# Reading a nanobody interface through its mutations

The target is an adhesin domain-containing protein from Pseudoalteromonas, possibly just one domain of it, and the binder is a 113-residue nanobody. All structures and binding outcomes here come from computational prediction, and none has been tested by experiment.

Target sequence: MKKVALVLALSAAAMTAQAEESKTITASFPSNSLAELEVDIAVGKIDLQTYNGDTIEVEILVEPKESDSWFGKPDVSEATLNSNTSGDKLSLEINSDDYELSWQVKVPVNLALDVEVGVGKIDIQDLNNSADLEVGVGKIKIETTTTDFKKVSLDSGVGKTAMSGFGNVETSEKSMVGSTTDYRGQGQYSIDAEVGVGNIRLRRD

Starting nanobody: QVQLVESGGGLVQPGRSLRLSCAASGYKHPLYYAAWYRQAPGKQRELVASIITDDSTNYADSVKGRFTISRDNGKNTVYLQMNSLKPEDTAVYYCNVLSSRYWGQGTQVTVSS

Backbone model:
Amino acid sequence: MKKVALVLALSAAAMTAQAEESKTITASFPSNSLAELEVDIAVGKIDLQTYNGDTIEVEILVEPKESDSWFGKPDVSEATLNSNTSGDKLSLEINSDDYELSWQVKVPVNLALDVEVGVGKIDIQDLNNSADLEVGVGKIKIETTTTDFKKVSLDSGVGKTAMSGFGNVETSEKSMVGSTTDYRGQGQYSIDAEVGVGNIRLRRD
Amino acid sequence: QVQLVESGGGLVQPGRSLRLSCAASGYKHPLYYAAWYRQAPGKQRELVASIITDDSTNYADSVKGRFTISRDNGKNTVYLQMNSLKPEDTAVYYCNVLSSRYWGQGTQVTVSS
Repeated sequence: MKKVALVLALSAAAMTAQAEESKTITASFPSNSLAELEVDIAVGKIDLQTYNGDTIEVEILVEPKESDSWFGKPDVSEATLNSNTSGDKLSLEINSDDYELSWQVKVPVNLALDVEVGVGKIDIQDLNNSADLEVGVGKIKIETTTTDFKKVSLDSGVGKTAMSGFGNVETSEKSMVGSTTDYRGQGQYSIDAEVGVGNIRLRRD
Repeated sequence: QVQLVESGGGLVQPGRSLRLSCAASGYKHPLYYAAWYRQAPGKQRELVASIITDDSTNYADSVKGRFTISRDNGKNTVYLQMNSLKPEDTAVYYCNVLSSRYWGQGTQVTVSS
């Protein structure tokens, strides 16, 4: 009798190793006491738009990372959104680096942004505040209707940087393979965007 | 907080070899991009070598064939093997992780007879 139960237990353990599905996480955070949103993504993308409102609205599609391994694909049902408030800053991340993430975020215009992606991309529509943006490998795309900025610094270790719709932009080759774009204007907000490998584009509509 | 610490510099005779190491602590991503720069007195900082996620490398023309960049993502460490050293290689060598954001304090390499 015990030998049959042991065989079934081994079969059940083998069955739990093969989940390949997706999970959607949604969340909403009041923003009335906040001045900054921080997001950290290991692998994936964030599509962020600003709006006139008083909540941060988040939708995250969680998928397993691409892998050639027949074992150890992460179980997306275990993904959870970690949030932490420190002073006036809300910090958001998923509890593991083992996923590929697609974030859709609506953020009130009064919040500054601090977004970090290891591998993937940052896409910001209608940036209207300061931003500190970082991608290890991939790209940063920023669109804005803001008429001017105080300072913009775009820096790519290997790749290109560009800023369009503004006058007196300085773009330079950095050490043969990289690029910097620097701008100083009469606006209120500052942008600092950096990519290790890849491209950065800022465009005024 | 991210800290980059270079080591392995020193005084060597022309034609000799050195190996530089840079340990990245507190950096929460793999070293998808890592680089070595150098700065000689009175000169601008210049790229020496870089390595990216697929192990593709880039080298300054002045060091090609003599220097090799490598990394160990298990230790978050990047290396520079410097062979056939010349007096023109004399500089402070800096490691860099992610473009211009994180830098070490530098290690001196002096090549002199």

Residues are numbered sequentially along each chain, without an antibody numbering scheme.

The starting design touches the target with all three CDR loops. In CDR1, Tyr32 rests on the target's Gly118 and Val119, Tyr33 rests on Gly196 and Val197, and Lys28 forms a salt bridge with Asp40. Ile52 of CDR2 also leans on Val197. In CDR3, Ser100 hydrogen-bonds to the target's Glu194, while Arg101 pairs with Asp132 and Glu134 and makes a backbone hydrogen bond to Glu194.

Each variant is built on the running best and compared with it. Mutated positions always belong to the nanobody.

## 1. His29 to Thr and Tyr59 to Met

This pair is predicted to destabilize the complex. His29 in CDR1 only grazes the target's Asp40, Ala42 and Glu116, and Tyr59 in CDR2 has no consistent partner, yet the variant cannot be placed reliably. Such sparse contacts do not explain the loss, and the starting design stays.

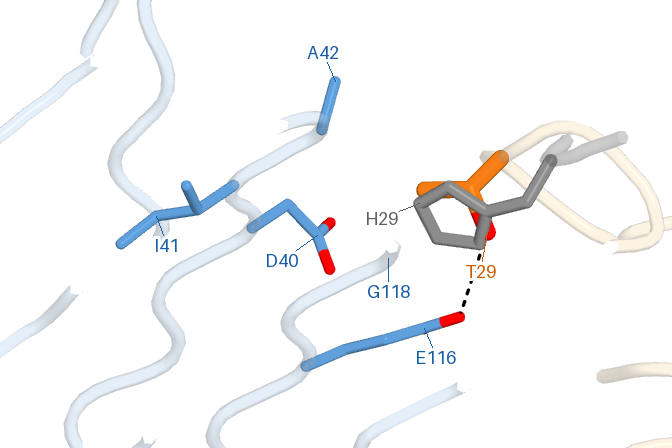
His29 to Thr near target Asp40, Ala42 and Glu116, with the old side chain gray, the new one orange and target residues blue, as in all close-ups. Dashes in these pictures mark polar contacts in a single prediction; the text follows the consensus of the predictions, so the two can differ.

## 2. Ser99 to Pro

Computed binding goes up with this CDR3 mutation. Serine merely brushes the target's Asp155 and Glu194 through Gly196, whereas proline settles against a different stretch: Glu116, Val117, Gly118 and Glu134. Its ring offers a compact nonpolar surface and restricts the backbone, and either property could help seat the loop. Pro99 joins the running best.

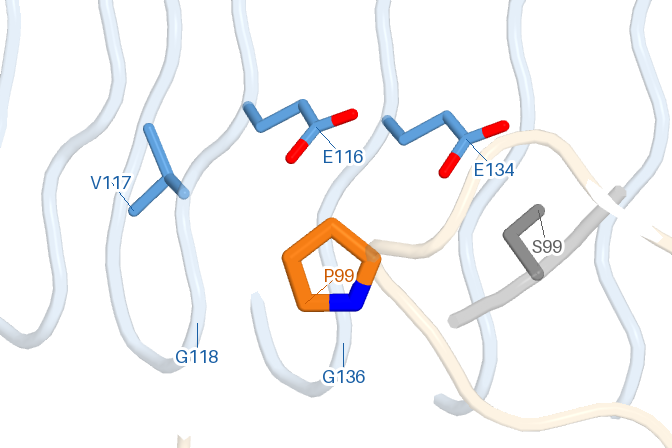
Ser99 to Pro beside target Glu116, Val117, Gly118 and Glu134, with the old binder laid onto the new pose.

## 3. Lys28 to Tyr and Pro99 to Tyr

The calculation strongly disfavors this double mutation. It removes the charge that lets Lys28 pair with the target's Asp40 and Glu93, and it replaces the snug Pro99 with a bulky aromatic residue. No dependable binding mode emerges. Either change could be responsible, and neither is kept.

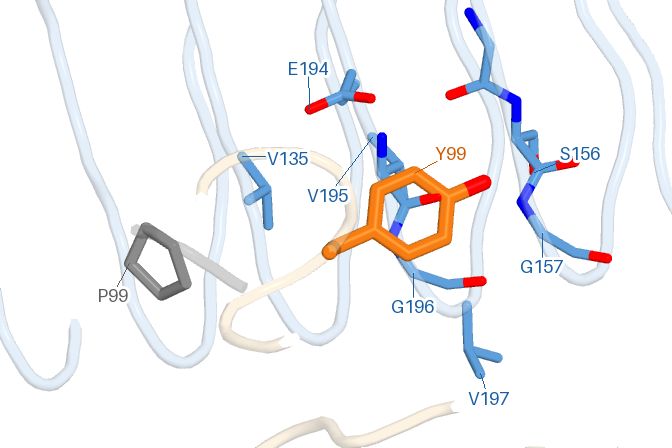
Pro99 to Tyr with target Asp155, Glu194 and Val197, the variant laid onto the earlier design's pose.

## 4. Tyr33 to Gln

In silico, this variant underperforms by a wide margin. Tyr33 lies on the target's Gly136, Gly196 and Val197. Because glycine has no side chain, it exposes backbone that a flat ring can cover closely. Flexible, polar glutamine probably cannot supply that surface, and the binder's position becomes uncertain. Tyr33 stays.

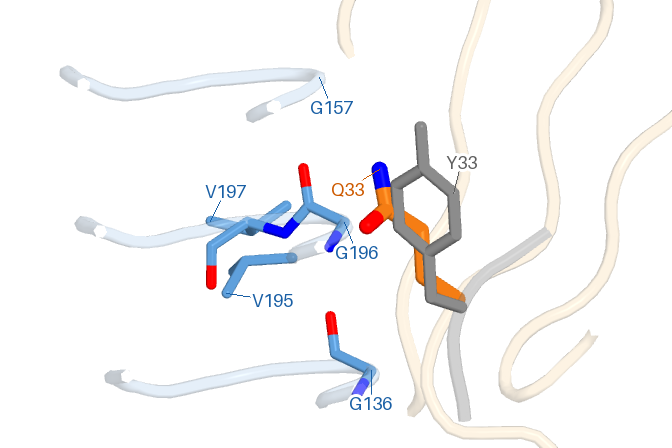
Tyr33 to Gln near target Gly136, Gly196 and Val197, the variant laid onto the earlier design's pose.

## 5. Tyr33 to Ile and Asn58 to Ser

Computed binding drops sharply, and no trustworthy pose is found. Isoleucine is hydrophobic, but its branched shape differs from the ring that covers the target's glycines. Serine, meanwhile, shortens a CDR2 residue that touches the target's Val158. The result hints that hydrophobicity alone is insufficient at position 33, though the second mutation clouds that reading. Both are dropped.

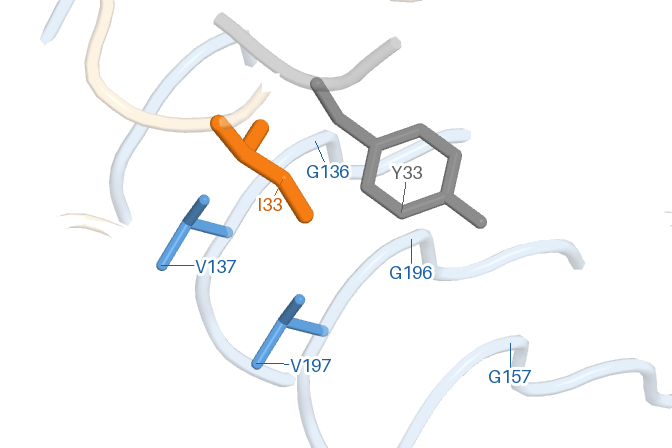
Tyr33 to Ile beside target Gly136, Val137, Gly196 and Val197.

## 6. Tyr33 to Ser

A large destabilization of the complex is predicted. Serine retains a hydroxyl group but has little surface to lay over the target's Gly136, Gly196 and Val197, and the docking is again unreliable. Glutamine, isoleucine and serine all lack an aromatic ring, which suggests that the ring is what matters. Tyrosine is retained.

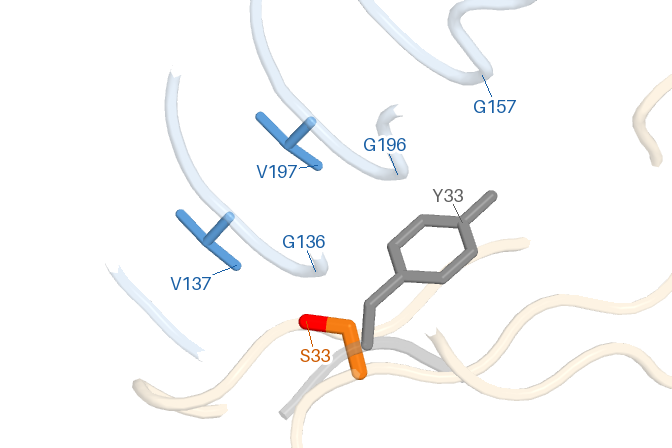
Tyr33 to Ser near target Gly136, Gly196 and Val197, the variant laid onto the earlier design's pose.

## 7. Ser100 to Pro

This variant outperforms the running best in silico. Ser100, which by now makes a backbone hydrogen bond to the target's Glu134, gives way to a proline resting on Glu116. The nanobody's Leu98 gains contact with Glu134 and Val135, and its Asp61 reaches the target's Met176. Proline has no backbone NH to donate, so the likely benefit is a stiffer CDR3 whose shape outweighs the lost bond. Pro100 is carried forward.

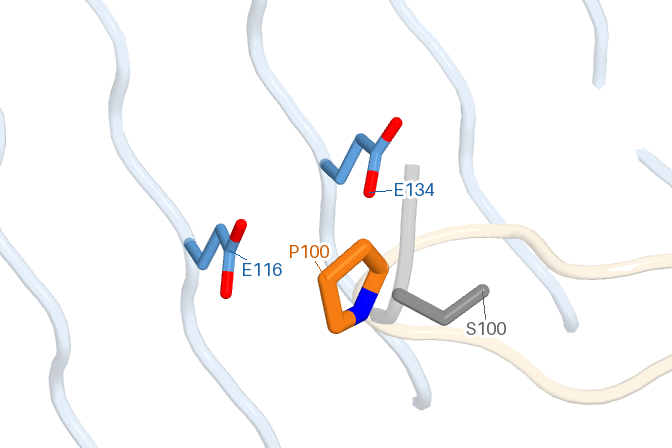
Ser100 to Pro beside target Glu116 and Glu134.

## 8. Leu98 to Val

Computed binding goes down. Leu98 in CDR3 spans the target's Glu134, Val135, Gly136, Glu194 and Val195, while valine, a carbon shorter, only skims this patch. The binder's Arg101 gains a salt bridge with Asp155, but Asp61 leaves Met176. Reach appears to matter at position 98, and leucine stays.

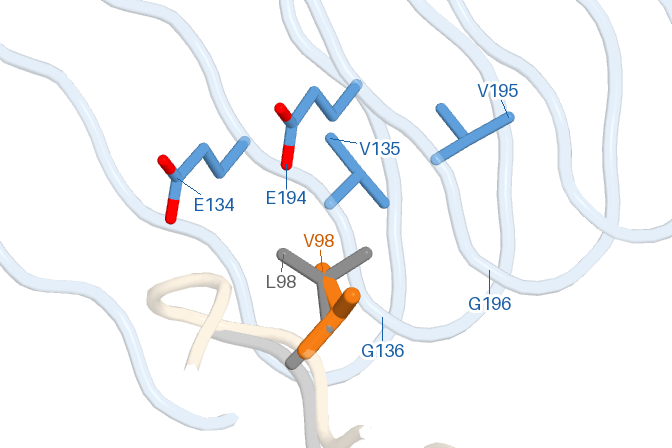
Leu98 to Val with target Glu134, Val135, Gly136, Glu194 and Val195.

## 9. Leu98 to Asn and Pro100 to Ser

Together these mutations are heavily disfavored by the calculation. Asparagine puts a polar amide where leucine meets the target's Val135 and Val195, and serine undoes the proline lying on Glu116. The variant finds no convincing placement. Poorer packing and a looser loop may both contribute, and the running best is unchanged.

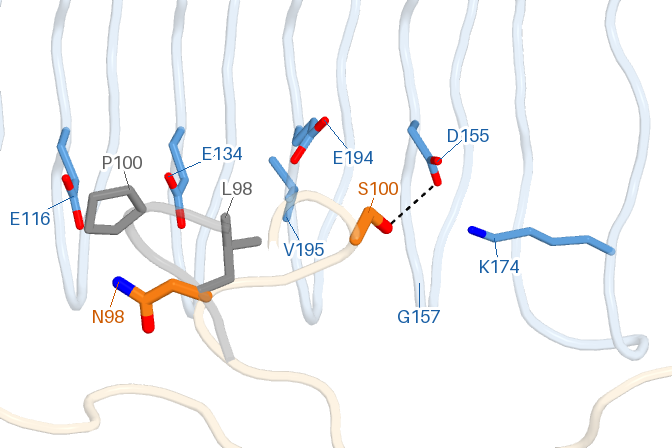
Leu98 to Asn and Pro100 to Ser near target Glu116, Glu134, Glu194 and Val195.

## 10. Pro100 to His

The histidine variant underperforms in silico. His100 hydrogen-bonds to the target's Glu116 and restores the backbone bond to Glu134. The binder's Lys28 and Arg101 also gain salt bridges, with Glu93 and Asp132 respectively. However, Leu98 loses its packing on Glu134 and Val135. The added polar contacts apparently fail to make up for the loop shape that proline provides, so Pro100 remains.

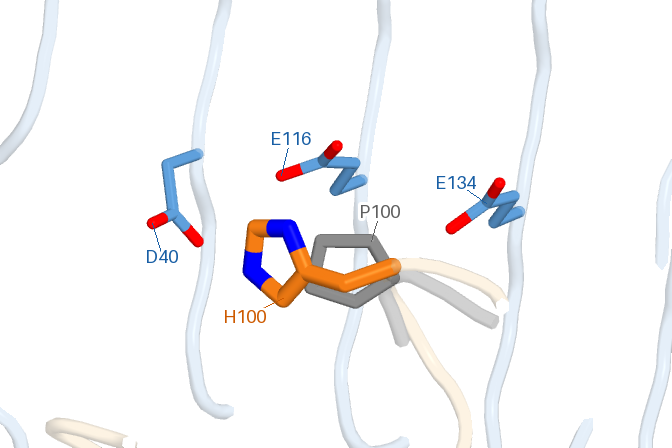
Pro100 to His beside target Asp40, Glu116 and Glu134.

## 11. Ser50 to Gly and Ile52 to Val

These CDR2 mutations lower computed binding. Glycine gives up the faint contact of Ser50 with the target's Val158, while Val52 meets Val137 and Val197 just as isoleucine does. With so little change in contacts, the cause is unclear, although glycine may loosen the local backbone. Neither mutation is adopted.

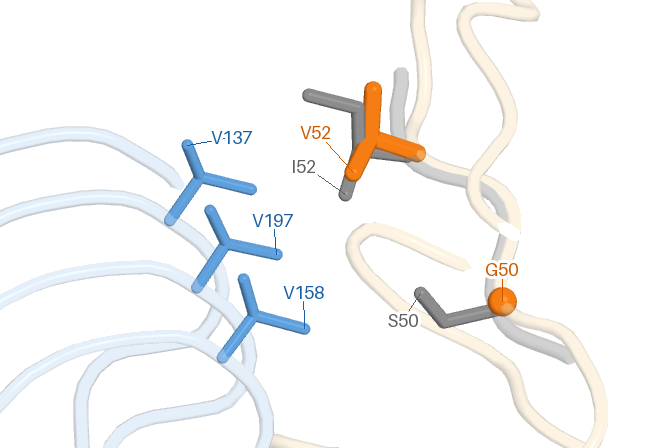
Ile52 to Val and Ser50 to Gly with target Val137, Val158 and Val197.

## 12. Tyr32 to Leu

This mutation is predicted to destabilize the complex severely. Tyr32 covers the target's Ala42, Gly118 and Val119, another patch of small nonpolar residues and exposed backbone. Leucine is hydrophobic but lacks tyrosine's flat face and hydroxyl, and the binder no longer has a well-defined position. As at position 33, shape seems to count, and tyrosine is kept.

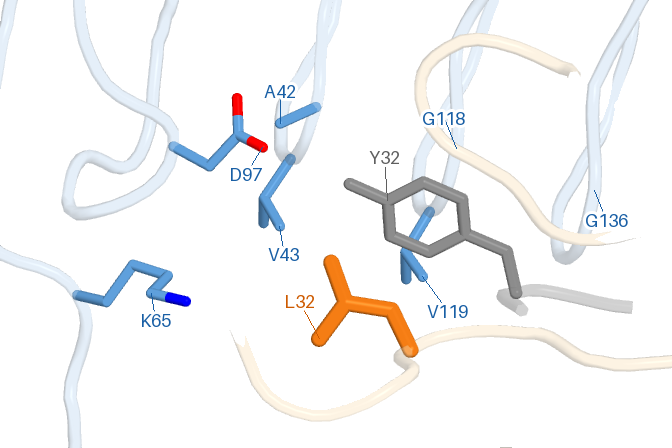
Tyr32 to Leu near target Ala42, Gly118 and Val119.

## 13. Lys28 to His and Ile52 to Phe

Computed binding falls steeply, leaving no credible pose. In the running best, Lys28 only grazes the target's Asp97, whereas Ile52 sits against Val137 and Val197. Crowding of those valines by phenylalanine is a plausible cause, but histidine's share cannot be separated out. The pair is discarded.

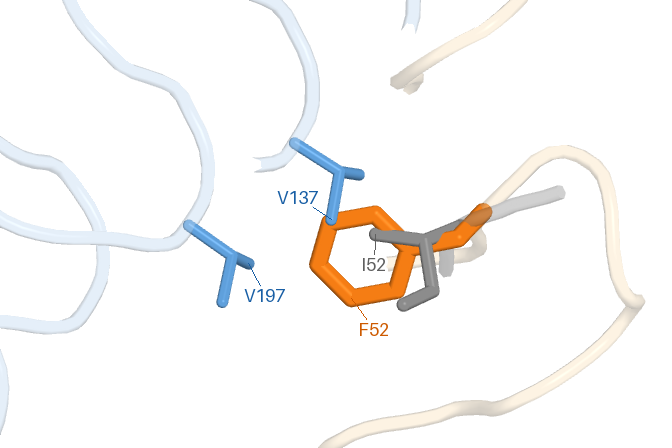
Ile52 to Phe beside target Val137 and Val197.

## 14. Pro100 to Lys

The calculation disfavors this substitution. Lysine looks well matched to its acidic surroundings, forming salt bridges with the target's Glu38, Asp114 and Glu116 and a backbone hydrogen bond to Glu134. The binder's Lys28 and Arg101 gain salt bridges too. Yet Leu98 again slips off Glu134 and Val135, as it does with histidine. Exposed ion pairs compete with water and may be worth less here than a constrained loop. Proline stays.

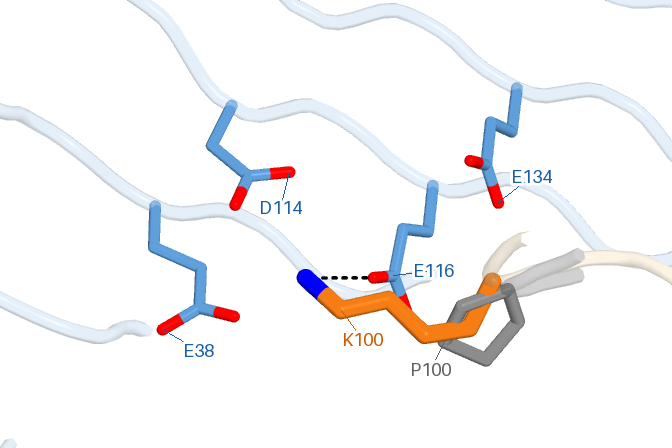
Pro100 to Lys with target Glu38, Asp114, Glu116 and Glu134.

## 15. Ile52 to Thr and Arg101 to Lys

This pair is predicted to stabilize the complex. Threonine, β-branched like isoleucine, still rests on the target's Val137 and Val197. Lys101 preserves what arginine does in the running best: a backbone hydrogen bond to Glu134, plus packing and a salt bridge with Glu194. Elsewhere, the binder's Asp61 leaves Met176, Leu98 leaves Val135 and Pro100 leaves Glu116. The contacts do not account for the gain, and neither mutation can be credited alone. Both are kept.

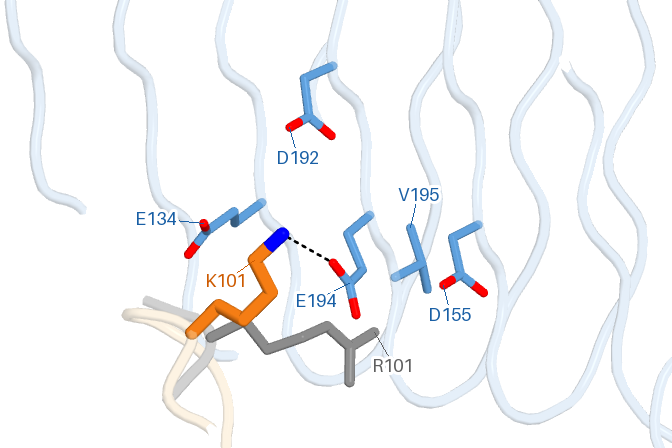
Arg101 to Lys beside target Glu134, Asp155 and Glu194.

## What this target wants from a binder

The best design overall combines Ile52 to Thr, Ser99 to Pro, Ser100 to Pro and Arg101 to Lys. It far outperforms the start in silico, and its interface is predicted with confidence.

Final nanobody: QVQLVESGGGLVQPGRSLRLSCAASGYKHPLYYAAWYRQAPGKQRELVASITTDDSTNYADSVKGRFTISRDNGKNTVYLQMNSLKPEDTAVYYCNVLPPKYWGQGTQVTVSS

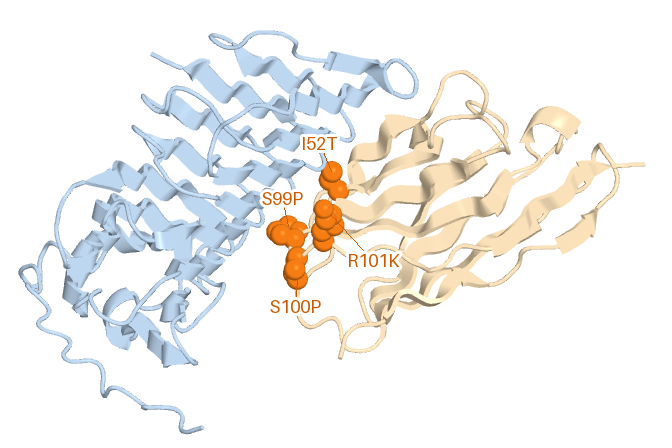
The final complex, with the target pale blue, the binder pale orange and side chains that differ from the start as orange spheres.

The site is a set of glycine- and valine-rich loops next to strands bearing acidic residues. Over the loops, the predictions favor flat aromatic side chains: the binder's Tyr32 on Ala42, Gly118 and Val119, and its Tyr33 on Gly136, Gly196 and Val197. A modest β-branched residue at position 52 suits the target's Val137 and Val197. Asn58 touches Val158 and framework Leu47 makes a backbone hydrogen bond to Ser175, though neither is tested alone.

In CDR3, the predictions favor leucine's reach at position 98, against the target's Glu194 and Val195, followed by two prolines. Pro99 packs on Glu116 and Gly118, while Pro100 probably serves mainly to shape the loop. A positive side chain at position 101 complements Glu194.

The calculations argue against removing either CDR1 aromatic ring at positions 32 and 33, shortening Leu98, or trading Pro100 for extra hydrogen bonds and salt bridges. Bulky rings at positions 52 and 99 are also suspect, though each appears only alongside another mutation.